# Fitting an antibody Fv to a Thalassobacter glyoxalase

A surface that mixes greasy side chains with charged groups and exposed backbone poses a double problem: a binder must cover the nonpolar parts while replacing the hydrogen bonds that polar groups made with water. The strands and loops of this site on a Thalassobacter glyoxalase presented such a mixture.

Target sequence: MTFIPGTILWTELMTSDPHAAAAYYNRTAGWTVEEVDMGTGPYHVARIGDTMVAGIMGMPEGMEDVEPYWLSYIGVQDVDATAAEAEAAGATIIQPPFEVQGVGRMTILKDPFGAQIAYMTPSG

Starting Fv: VH: EVQLQQSGPELVKPGASVKISCKASGYNSEYYSMHWVKQSHGKSLEWVGYTNVHNGKTGYNQKFKSKATLTLDNSSRTAYMELRSLTSEDSAVYYCVRMTDYGWAEGMDYWGQGTTLTVSS VL: DIKMTQSPSSMYASLGERVTITCKASQGISNELSWFQQKPGKSPKTLIYRTIQLLDGVPSRFSGSGSGQDYSLTISSLEYEDMGIYYCLQYDEKPYTFGAGTKLELK

Computed backbone of the complex, before any changes:
């Protein structure tokens, strides 16, 4: 996948009720939401026309103590190197780099200011 | 590498209580839950419950709610399971296993070595 | 509680053979399924999470598939170290529940 390193490549909502969220954002933002199967479970892709604008994903039931949140993904060439540099610069590792088959390699951090952010290297 | 180190085997009498520990190392994040699993006679597996390491919340399989108490010492990264009013039916190997607590992360991924509990008269 | 029906309960296979083990859930579990291996006297070792995702260090001959209620673990070419008991686990809905296991022995 071709991308400009340092840009936000994707954003997604983690929520306990993806169907209700799809209806809410259809009403407030005009999103049309389609469920897709990525092999890892259902995922919902939001569109304006043919443009994919965001994802919506359900939380596992065992995560009922986690509040819903948005997560943005900054594209980088080497997420393992980025995670090490971010930690040295004061970030807290939430999830060390890991592979999602068919999507890419990603890491989830809390930046030194307390904000959650992901980095990813898309699969080619 | 992630490692979960459990306390050693226990031989106890009926009616007693035991507290099994599970210490995590090799992982620099607190964003996971520690889960407990009972394995009877080397085959039957049952989920006991969990403690979320980040926020301290616990939850139980209803079957074990009156038997087990799950606690956490956050400063030592050690989860505990206390089993009370022991009977011979509590004899089993007990495992801790960690689970990352968000959607794209690894699920139940690393298991402790197990703690053998023998309850005999 | 979600019942996990695992099959077969045991099987024999030859080195290099393709092996498939299945789990069927009593309701859809949205791919919240793991496979793990346990050798005699040892603790479990997780192989796969979220149906298809291999844990780091797991050989690529292992793969998972499935959706809804029906899930499979495949070993593309059986090796000597693959002997043991394989379990599935659903973690979609509490209480989390396990399959009864599949004992895999070399022929």
């Amino acid at each position: 996948m071709t991308f400009i390193p340092g840009t936000i490549l994707w954003t997604e909502l983690m929520t306990s009720d993806p169907h209700a969220a799809a209806a809410y954002y259809n009403r407030t933002a005009g999103w049309t939401v389609e469920e897709v199967d990525m092999g890892t479970g259902p995922y919902h892709v939001a569109r304006i026309g043919d443009t994919m604008v965001a994802g919506i994903m359900g939380m596992p039931e065992g995560m009922e103590d986690v509040e819903p949140y948005w997560l943005s993904y900054i594209g980088v060439q080497d997420v393992d190197a980025t995670a090490a540099e971010a930690e040295a610069a004061g970030a807290t590792i939430i999830q060390p780099p890991f592979e999602v088959q068919g999507v890419g390699r990603m890491t989830i951090l809390k930046d030194p200011f307390g904000a959650q952010i992901a980095y990813m290297t898309p699969s080619g | 590498e992630v490692q979960l180190q459990q306390s050693g085997p226990e031989l106890v009498k009926p009616g007693a209580s035991v507290k099994i520990s599970c210490k995590a190392s090799g992982y620099n994040s607190e964003y996971y839950s520690m889960h407990w699993v009972k394995q009877s006679h080397g085959k039957s597996l049952e989920w006991v419950g969990y403690t979320n390491v980040h926020n301290g919340k616990t939850g139980y399989n209803q079957k074990f709610k009156s038997k087990a108490t799950l606690t956490l010492d956050n400063s030592s990264r050690t989860a505990y399971m206390e089993l009370r009013s022991l009977t011979s039916e509590d004899s089993a190997v007990y495992y801790c296993v960690r689970m990352t607590d968000y959607g794209w992360a690894e699920g139940m991924d690393y298991w402790g070595q197990g703690t053998t509990l023998t309850v005999s008269s | 509680d979600i019942k996990m029906t695992q099959s077969p309960s045991s099987m024999y296979a030859s080195l290099g053979e393709r092996v498939t083990i299945t789990c069927k859930a009593s309701q859809g579990i949205s791919n919240e399924l793991s496979w793990f291996q346990q050798k005699p006297g040892k603790s479990p070792k997780t192989l796969i999470y979220r149906t298809i995702q291999l844990l780091d260090g797991v050989p690529s001959r292992f793969s998972g598939s499935g959706s809804g209620q029906d899930y499979s673990l495949t070993i593309s070419s059986l090796e000597y170290e693959d002997m043991g008991i394989y379990y599935c686990l659903q973690y979609d809905e509490k209480p989390y529940t396990f399959g009864a296991g599949t004992k895999l022995e070399l022929k």

All structures and binding effects here were predicted by computation, and none was measured in an experiment. Binder residues carry the label VH or VL and are numbered sequentially along each chain. Each candidate was built from, and compared with, the best design so far, called the incumbent.

## VH Y50F / VL R50D

The first candidate removed a hydroxyl in CDR-H2 and reversed a charge in CDR-L2. Neither original residue had assignable contacts, because the starting Fv had no reliable placement on the target. Predicted binding was weaker. The candidate's placement was also uncertain, so contacts offered no explanation.

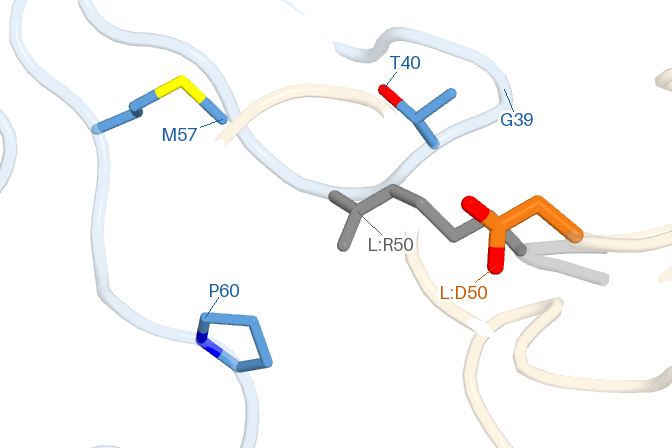
VL R50D is shown near target G39, T40, M57 and P60, with the old side chain gray, the new one orange and target residues blue. In every panel, a dashed line is a polar contact in that particular model; the discussion ignores those that don't recur across predictions.

## VH Y31S / VL R50S

Small serines replaced a CDR-H1 tyrosine and the same CDR-L2 arginine, both without known partners. This weakened predicted binding, and no dependable complex emerged. Both candidates so far had removed VL R50, but neither isolated its effect.

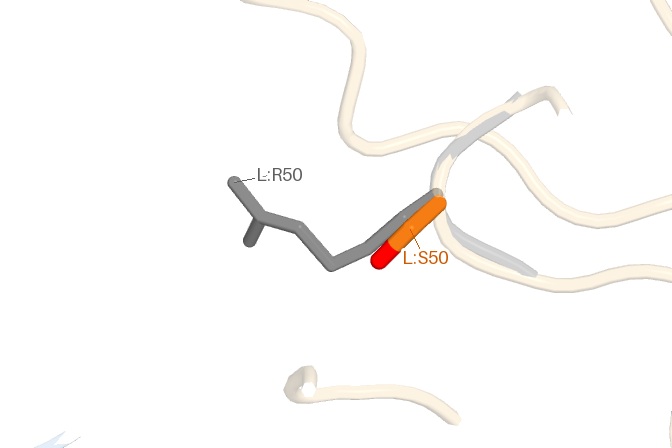
VL R50S is shown with the old binder overlaid on the new pose and no target residue close enough to draw.

## VH N28T / VL I52F

A branched threonine entered CDR-H1 and an aromatic ring entered CDR-L2, again at positions with unknown contacts. The pair gave weaker predicted binding. With the docking still unresolved, no structural reason could be given, and the starting design remained the incumbent.

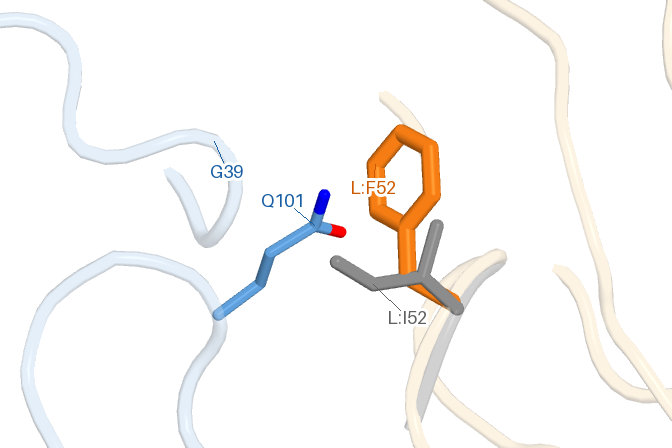
VL I52F is shown near target G39 and Q101, with the old binder overlaid on the new pose.

## VH H54R/E106Y

Arginine replaced a CDR-H2 histidine, and tyrosine replaced a CDR-H3 glutamate; neither old residue had defined partners. Predicted binding became stronger, and both mutations were carried forward.

The Fv now had a credible placement. VH Y106 lay against target M57, P60 and M63, while VH R54 grazed target V66. An aromatic ring plausibly suited that nonpolar patch better than a carboxylate, which is costly to bury, although the credit belonged to the pair.

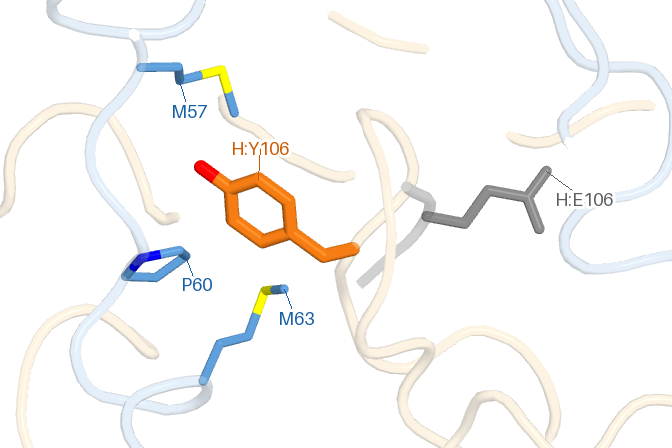
VH E106Y is shown beside target M57, P60 and M63, with the old binder overlaid on the new pose.

## VH N52F

VH N52 in CDR-H2, which made no consistent target contact, became phenylalanine. The result was weaker predicted binding, and the complex could no longer be placed reliably. No lost contact explained this; perhaps the loop needed a small polar residue to keep its shape.

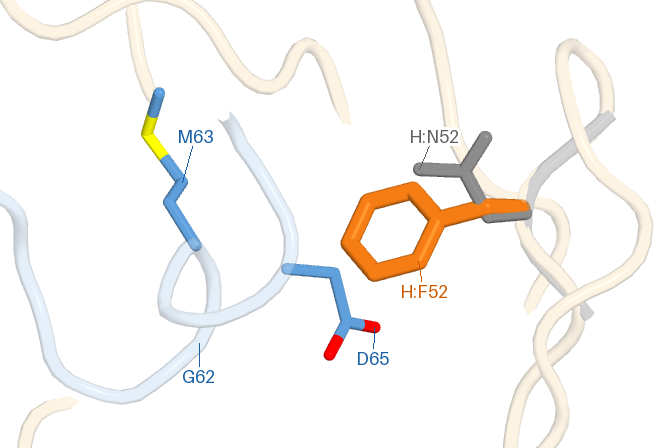
VH N52F is shown near target G62, M63 and D65, with the variant overlaid on the earlier pose.

## VH G103H

VH G103 in CDR-H3 had hydrogen-bonded to target Y69 through its backbone. Replacing it with histidine strengthened predicted binding, and this candidate became the incumbent.

VH H103 hydrogen-bonded to target E12 and Y69 and nestled against target M14, Y69, L71 and I108. The ring probably filled space that glycine had left empty while offering polar atoms to the target. Its neighbors adjusted: VH D101 met target G62, VH Y102 traded target Y69 and I108 for M63, and VH W104 lost its hydrogen bond to target E12.

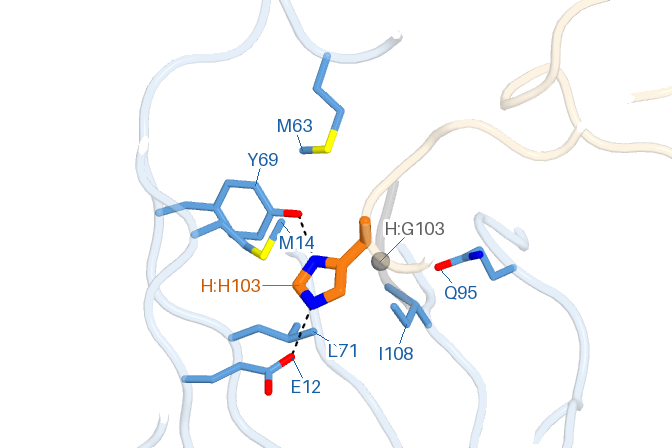
VH G103H is shown among target E12, M14, Y69, L71 and I108.

## VH N52Y / VL Q53M

Tyrosine replaced VH N52, which by now brushed target G62. Methionine replaced VL Q53 in CDR-L2, which had rested on target T40, V100 and Q101 and hydrogen-bonded to the Q101 backbone. Binding was predicted to be weaker.

VH Y52 contacted target G62 and bonded to its backbone, while VL M53 kept target T40 and V100 but lost Q101. Methionine could not replace the amide's hydrogen bond, a plausible cost. The tyrosine may also have contributed, since phenylalanine there had been unfavorable on its own.

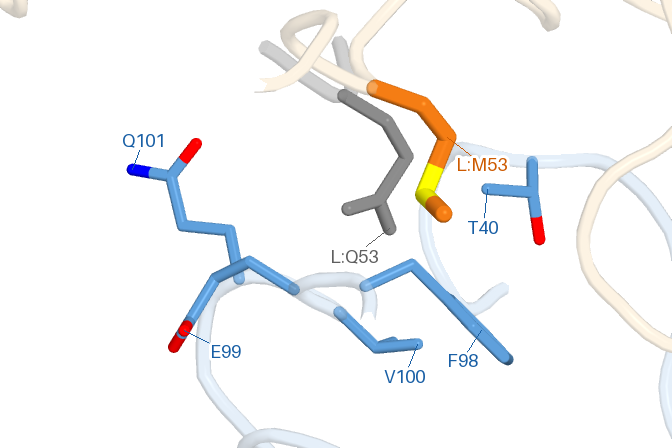
VL Q53M is shown with target T40, F98, V100 and Q101.

## VL D56Q

Neutral glutamine replaced VL D56, a CDR-L2 residue salt-bridged to target R105. Predicted binding was essentially unchanged, so the incumbent stayed. VL Q56 found no lasting partner. The bridge was apparently worth little, as often happens when water competes for both charges.

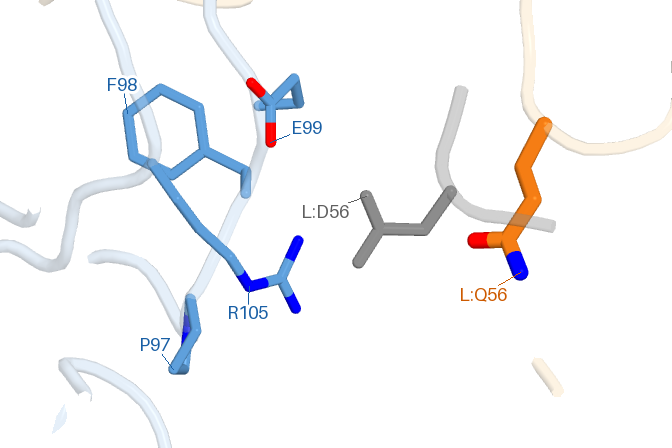
VL D56Q is shown near target P97, F98, E99 and R105.

## VH Y27M/S29V

In CDR-H1, methionine replaced VH Y27, which had lain on target I93 and P96, and valine replaced VH S29, which had hydrogen-bonded to the target I94 backbone. Together they weakened predicted binding. VH M27 made no stable contact, and VH V29 only skimmed target I94. Losing the ring's packing, the hydroxyl's bond or both probably mattered.

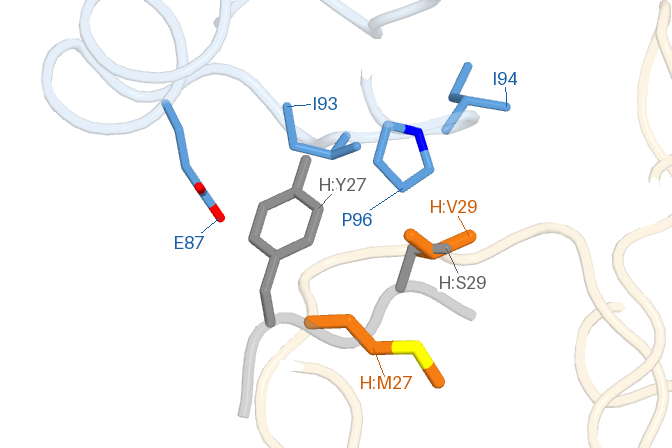
VH Y27M/S29V is shown beside target I93, I94 and P96.

## VH H103I/Y106I

Two CDR-H3 rings became isoleucines. VH H103 had bonded to target E12 and Y69 amid nonpolar neighbors, whereas VH Y106 now lightly touched target Q95 and F98. Predicted binding was far weaker, with no trustworthy pose remaining. Branched isoleucine offered neither a flat face nor side-chain hydrogen bonds, a possible cause at either position.

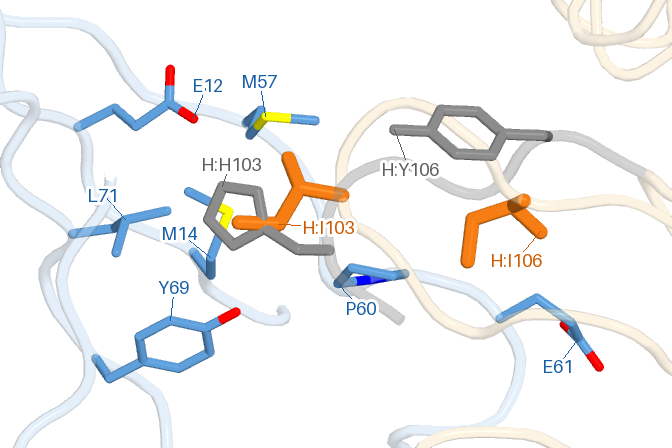
VH H103I/Y106I is shown with target E12, M14, P60, E61 and Y69.

## VH K57R

VH K57 in CDR-H2, which had leaned on target E64 and formed a salt bridge with it, became arginine. Predicted binding stayed about the same, and lysine was retained. VH R57 bridged to both target E64 and D65, suggesting that extra charge pairing on this loop added little.

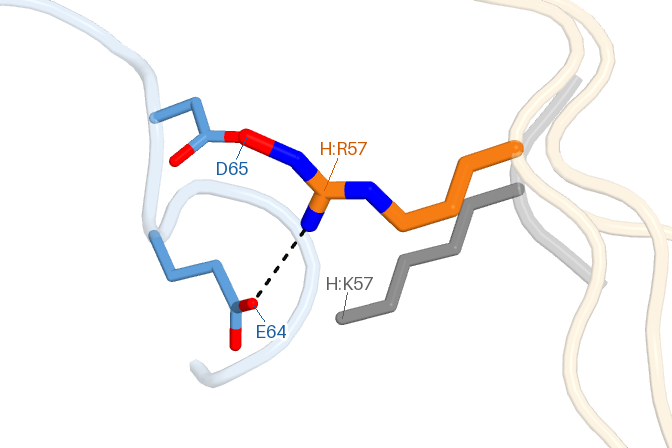
VH K57R is shown beside target E64 and D65.

## VL I52Y/Q53I

Tyrosine replaced VL I52, which had covered target G39 and T40. Isoleucine replaced VL Q53, the partner of target T40, V100 and the Q101 backbone. This candidate had weaker predicted binding.

VL Y52 met target G39 and Q101, and VL I53 met target F98 and V100. Both had left target T40. As with methionine at VL 53, the backbone hydrogen bond disappeared, hinting that the amide mattered, though neither candidate tested it alone.

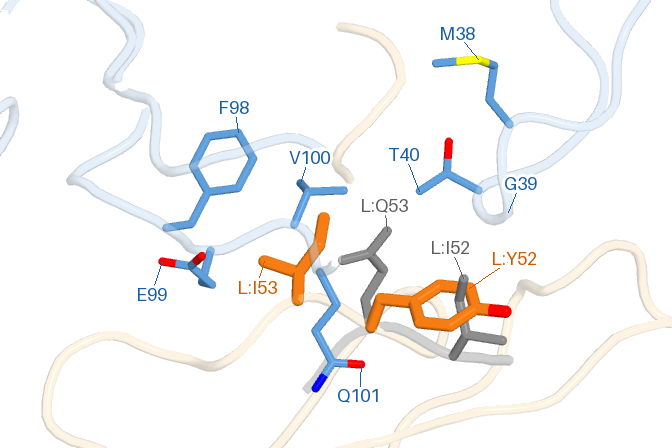
VL I52Y/Q53I is shown with target G39, T40, F98, V100 and Q101.

## VH R54Y/Y106H

VH R54, by now bonded to the target G62 backbone and salt-bridged to target D65, became tyrosine. VH Y106, at the edge of target Q95 and F98, became histidine. Much weaker predicted binding followed, and the placement became unreliable. Losing arginine's polar contacts was a plausible cause, but both of the steep declines so far had also removed VH Y106.

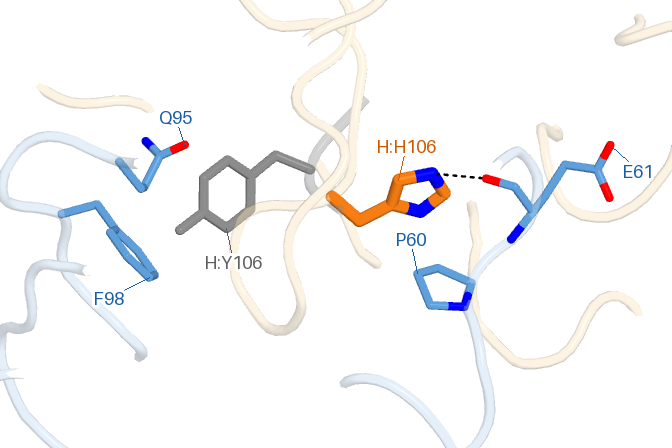
VH Y106H is shown near target P60, E61, Q95 and F98.

## VH D101T/D109E

In CDR-H3, threonine replaced VH D101, which had rested on target G62, and glutamate replaced VH D109, which had no persistent target contact. Predicted binding was far stronger, and both mutations entered the incumbent.

VH T101 still touched target G62, and VH E109 still lacked a partner, so their own contacts did not explain the gain. Elsewhere, VH Y31 reached target M63, VH N52 hydrogen-bonded to the target G62 backbone, and VH Y102 bonded to target Y69. VH H103 gave up its bond to target E12 and its packing on target Y69 and L71. Removing one charge or repositioning the other may have let the loops settle differently.

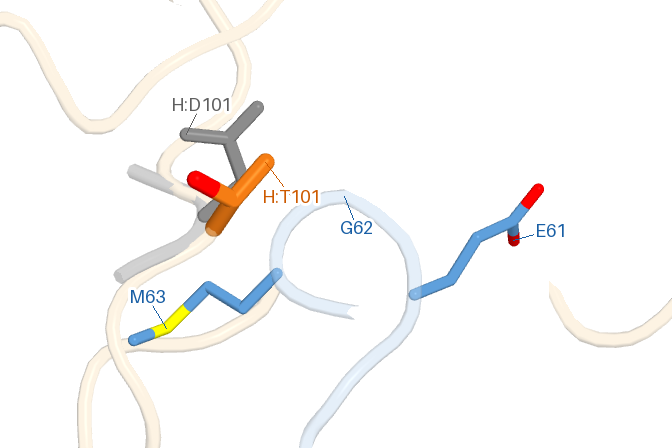
VH D101T is shown beside target E61, G62 and M63.

## VH Y27P / VL N31D

Proline replaced VH Y27, which covered target I93 and P96 and now hydrogen-bonded to target Q95. Aspartate replaced VL N31 in CDR-L1, which touched target T40 and bonded to the target G39 backbone. Predicted binding weakened.

VH P27 kept the packing without the hydrogen bond. VL D31 merely touched target G39, and VL R50 and I52 lost contacts with the same target loop. Neither new side chain could donate a hydrogen bond, which may have loosened both patches.

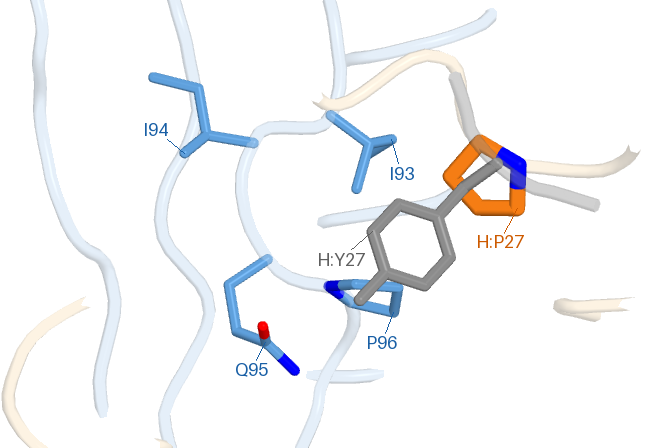
VH Y27P is shown with target I93, I94, Q95 and P96.

## VH H54R/D101T/G103H/E106Y/D109E

The overall best design carried these five VH mutations and an unchanged VL. Its interface was confidently modelled, and its predicted binding was far stronger than that of the starting Fv.

Final Fv: VH: EVQLQQSGPELVKPGASVKISCKASGYNSEYYSMHWVKQSHGKSLEWVGYTNVRNGKTGYNQKFKSKATLTLDNSSRTAYMELRSLTSEDSAVYYCVRMTTYHWAYGMEYWGQGTTLTVSS VL: DIKMTQSPSSMYASLGERVTITCKASQGISNELSWFQQKPGKSPKTLIYRTIQLLDGVPSRFSGSGSGQDYSLTISSLEYEDMGIYYCLQYDEKPYTFGAGTKLELK

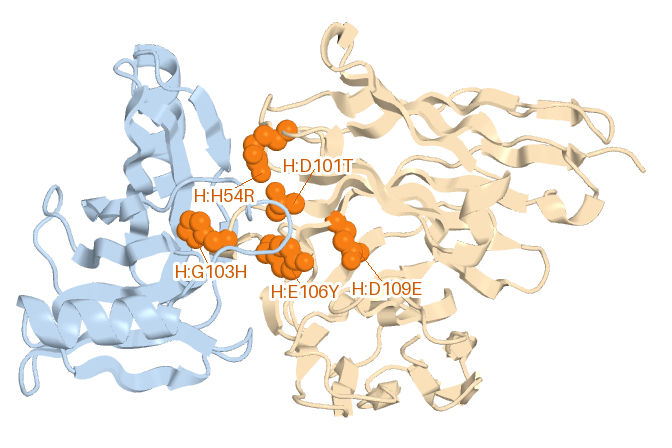
The whole final complex is shown with the target pale blue, the binder pale orange and side chains that differ from the start as orange spheres.

## What the predictions favored

The predictions favored a CDR-H3 rich in rings that could both pack and hydrogen-bond. In the final model, VH Y102 covered target M63, I94 and I108 while bonding to target Y69 and Q116. VH W104 sat among target M38, Y43, M57, F98, V100 and M106 and bonded to target E12 and Y73. Neither was ever mutated, so their importance was inferred from contacts. VH H103, the only gain isolated by a single mutation, ended against target M14, M57 and P60, while VH Y106 engaged target P60 and E61. Threonine at VH 101 and glutamate at VH 109 were favored as a pair.

Around this core, the models favored polar side chains that reached target backbone: VH S29 to target I94, VH N52 and R54 to target G62, and VL N31, R50 and Q53 to target G39, T40 and Q101, respectively. VH R54 also paired with target D65, and VH Y27 covered target I93 and P96.

Altering the salt bridges at VH 57 and VL 56 made little predicted difference. The changes to avoid, judged mostly from paired mutations, were aromatic bulk at VH 52, aliphatic replacements for the CDR-H3 rings or VH Y27, and trading the backbone-binding polar side chains for greasy or acidic ones.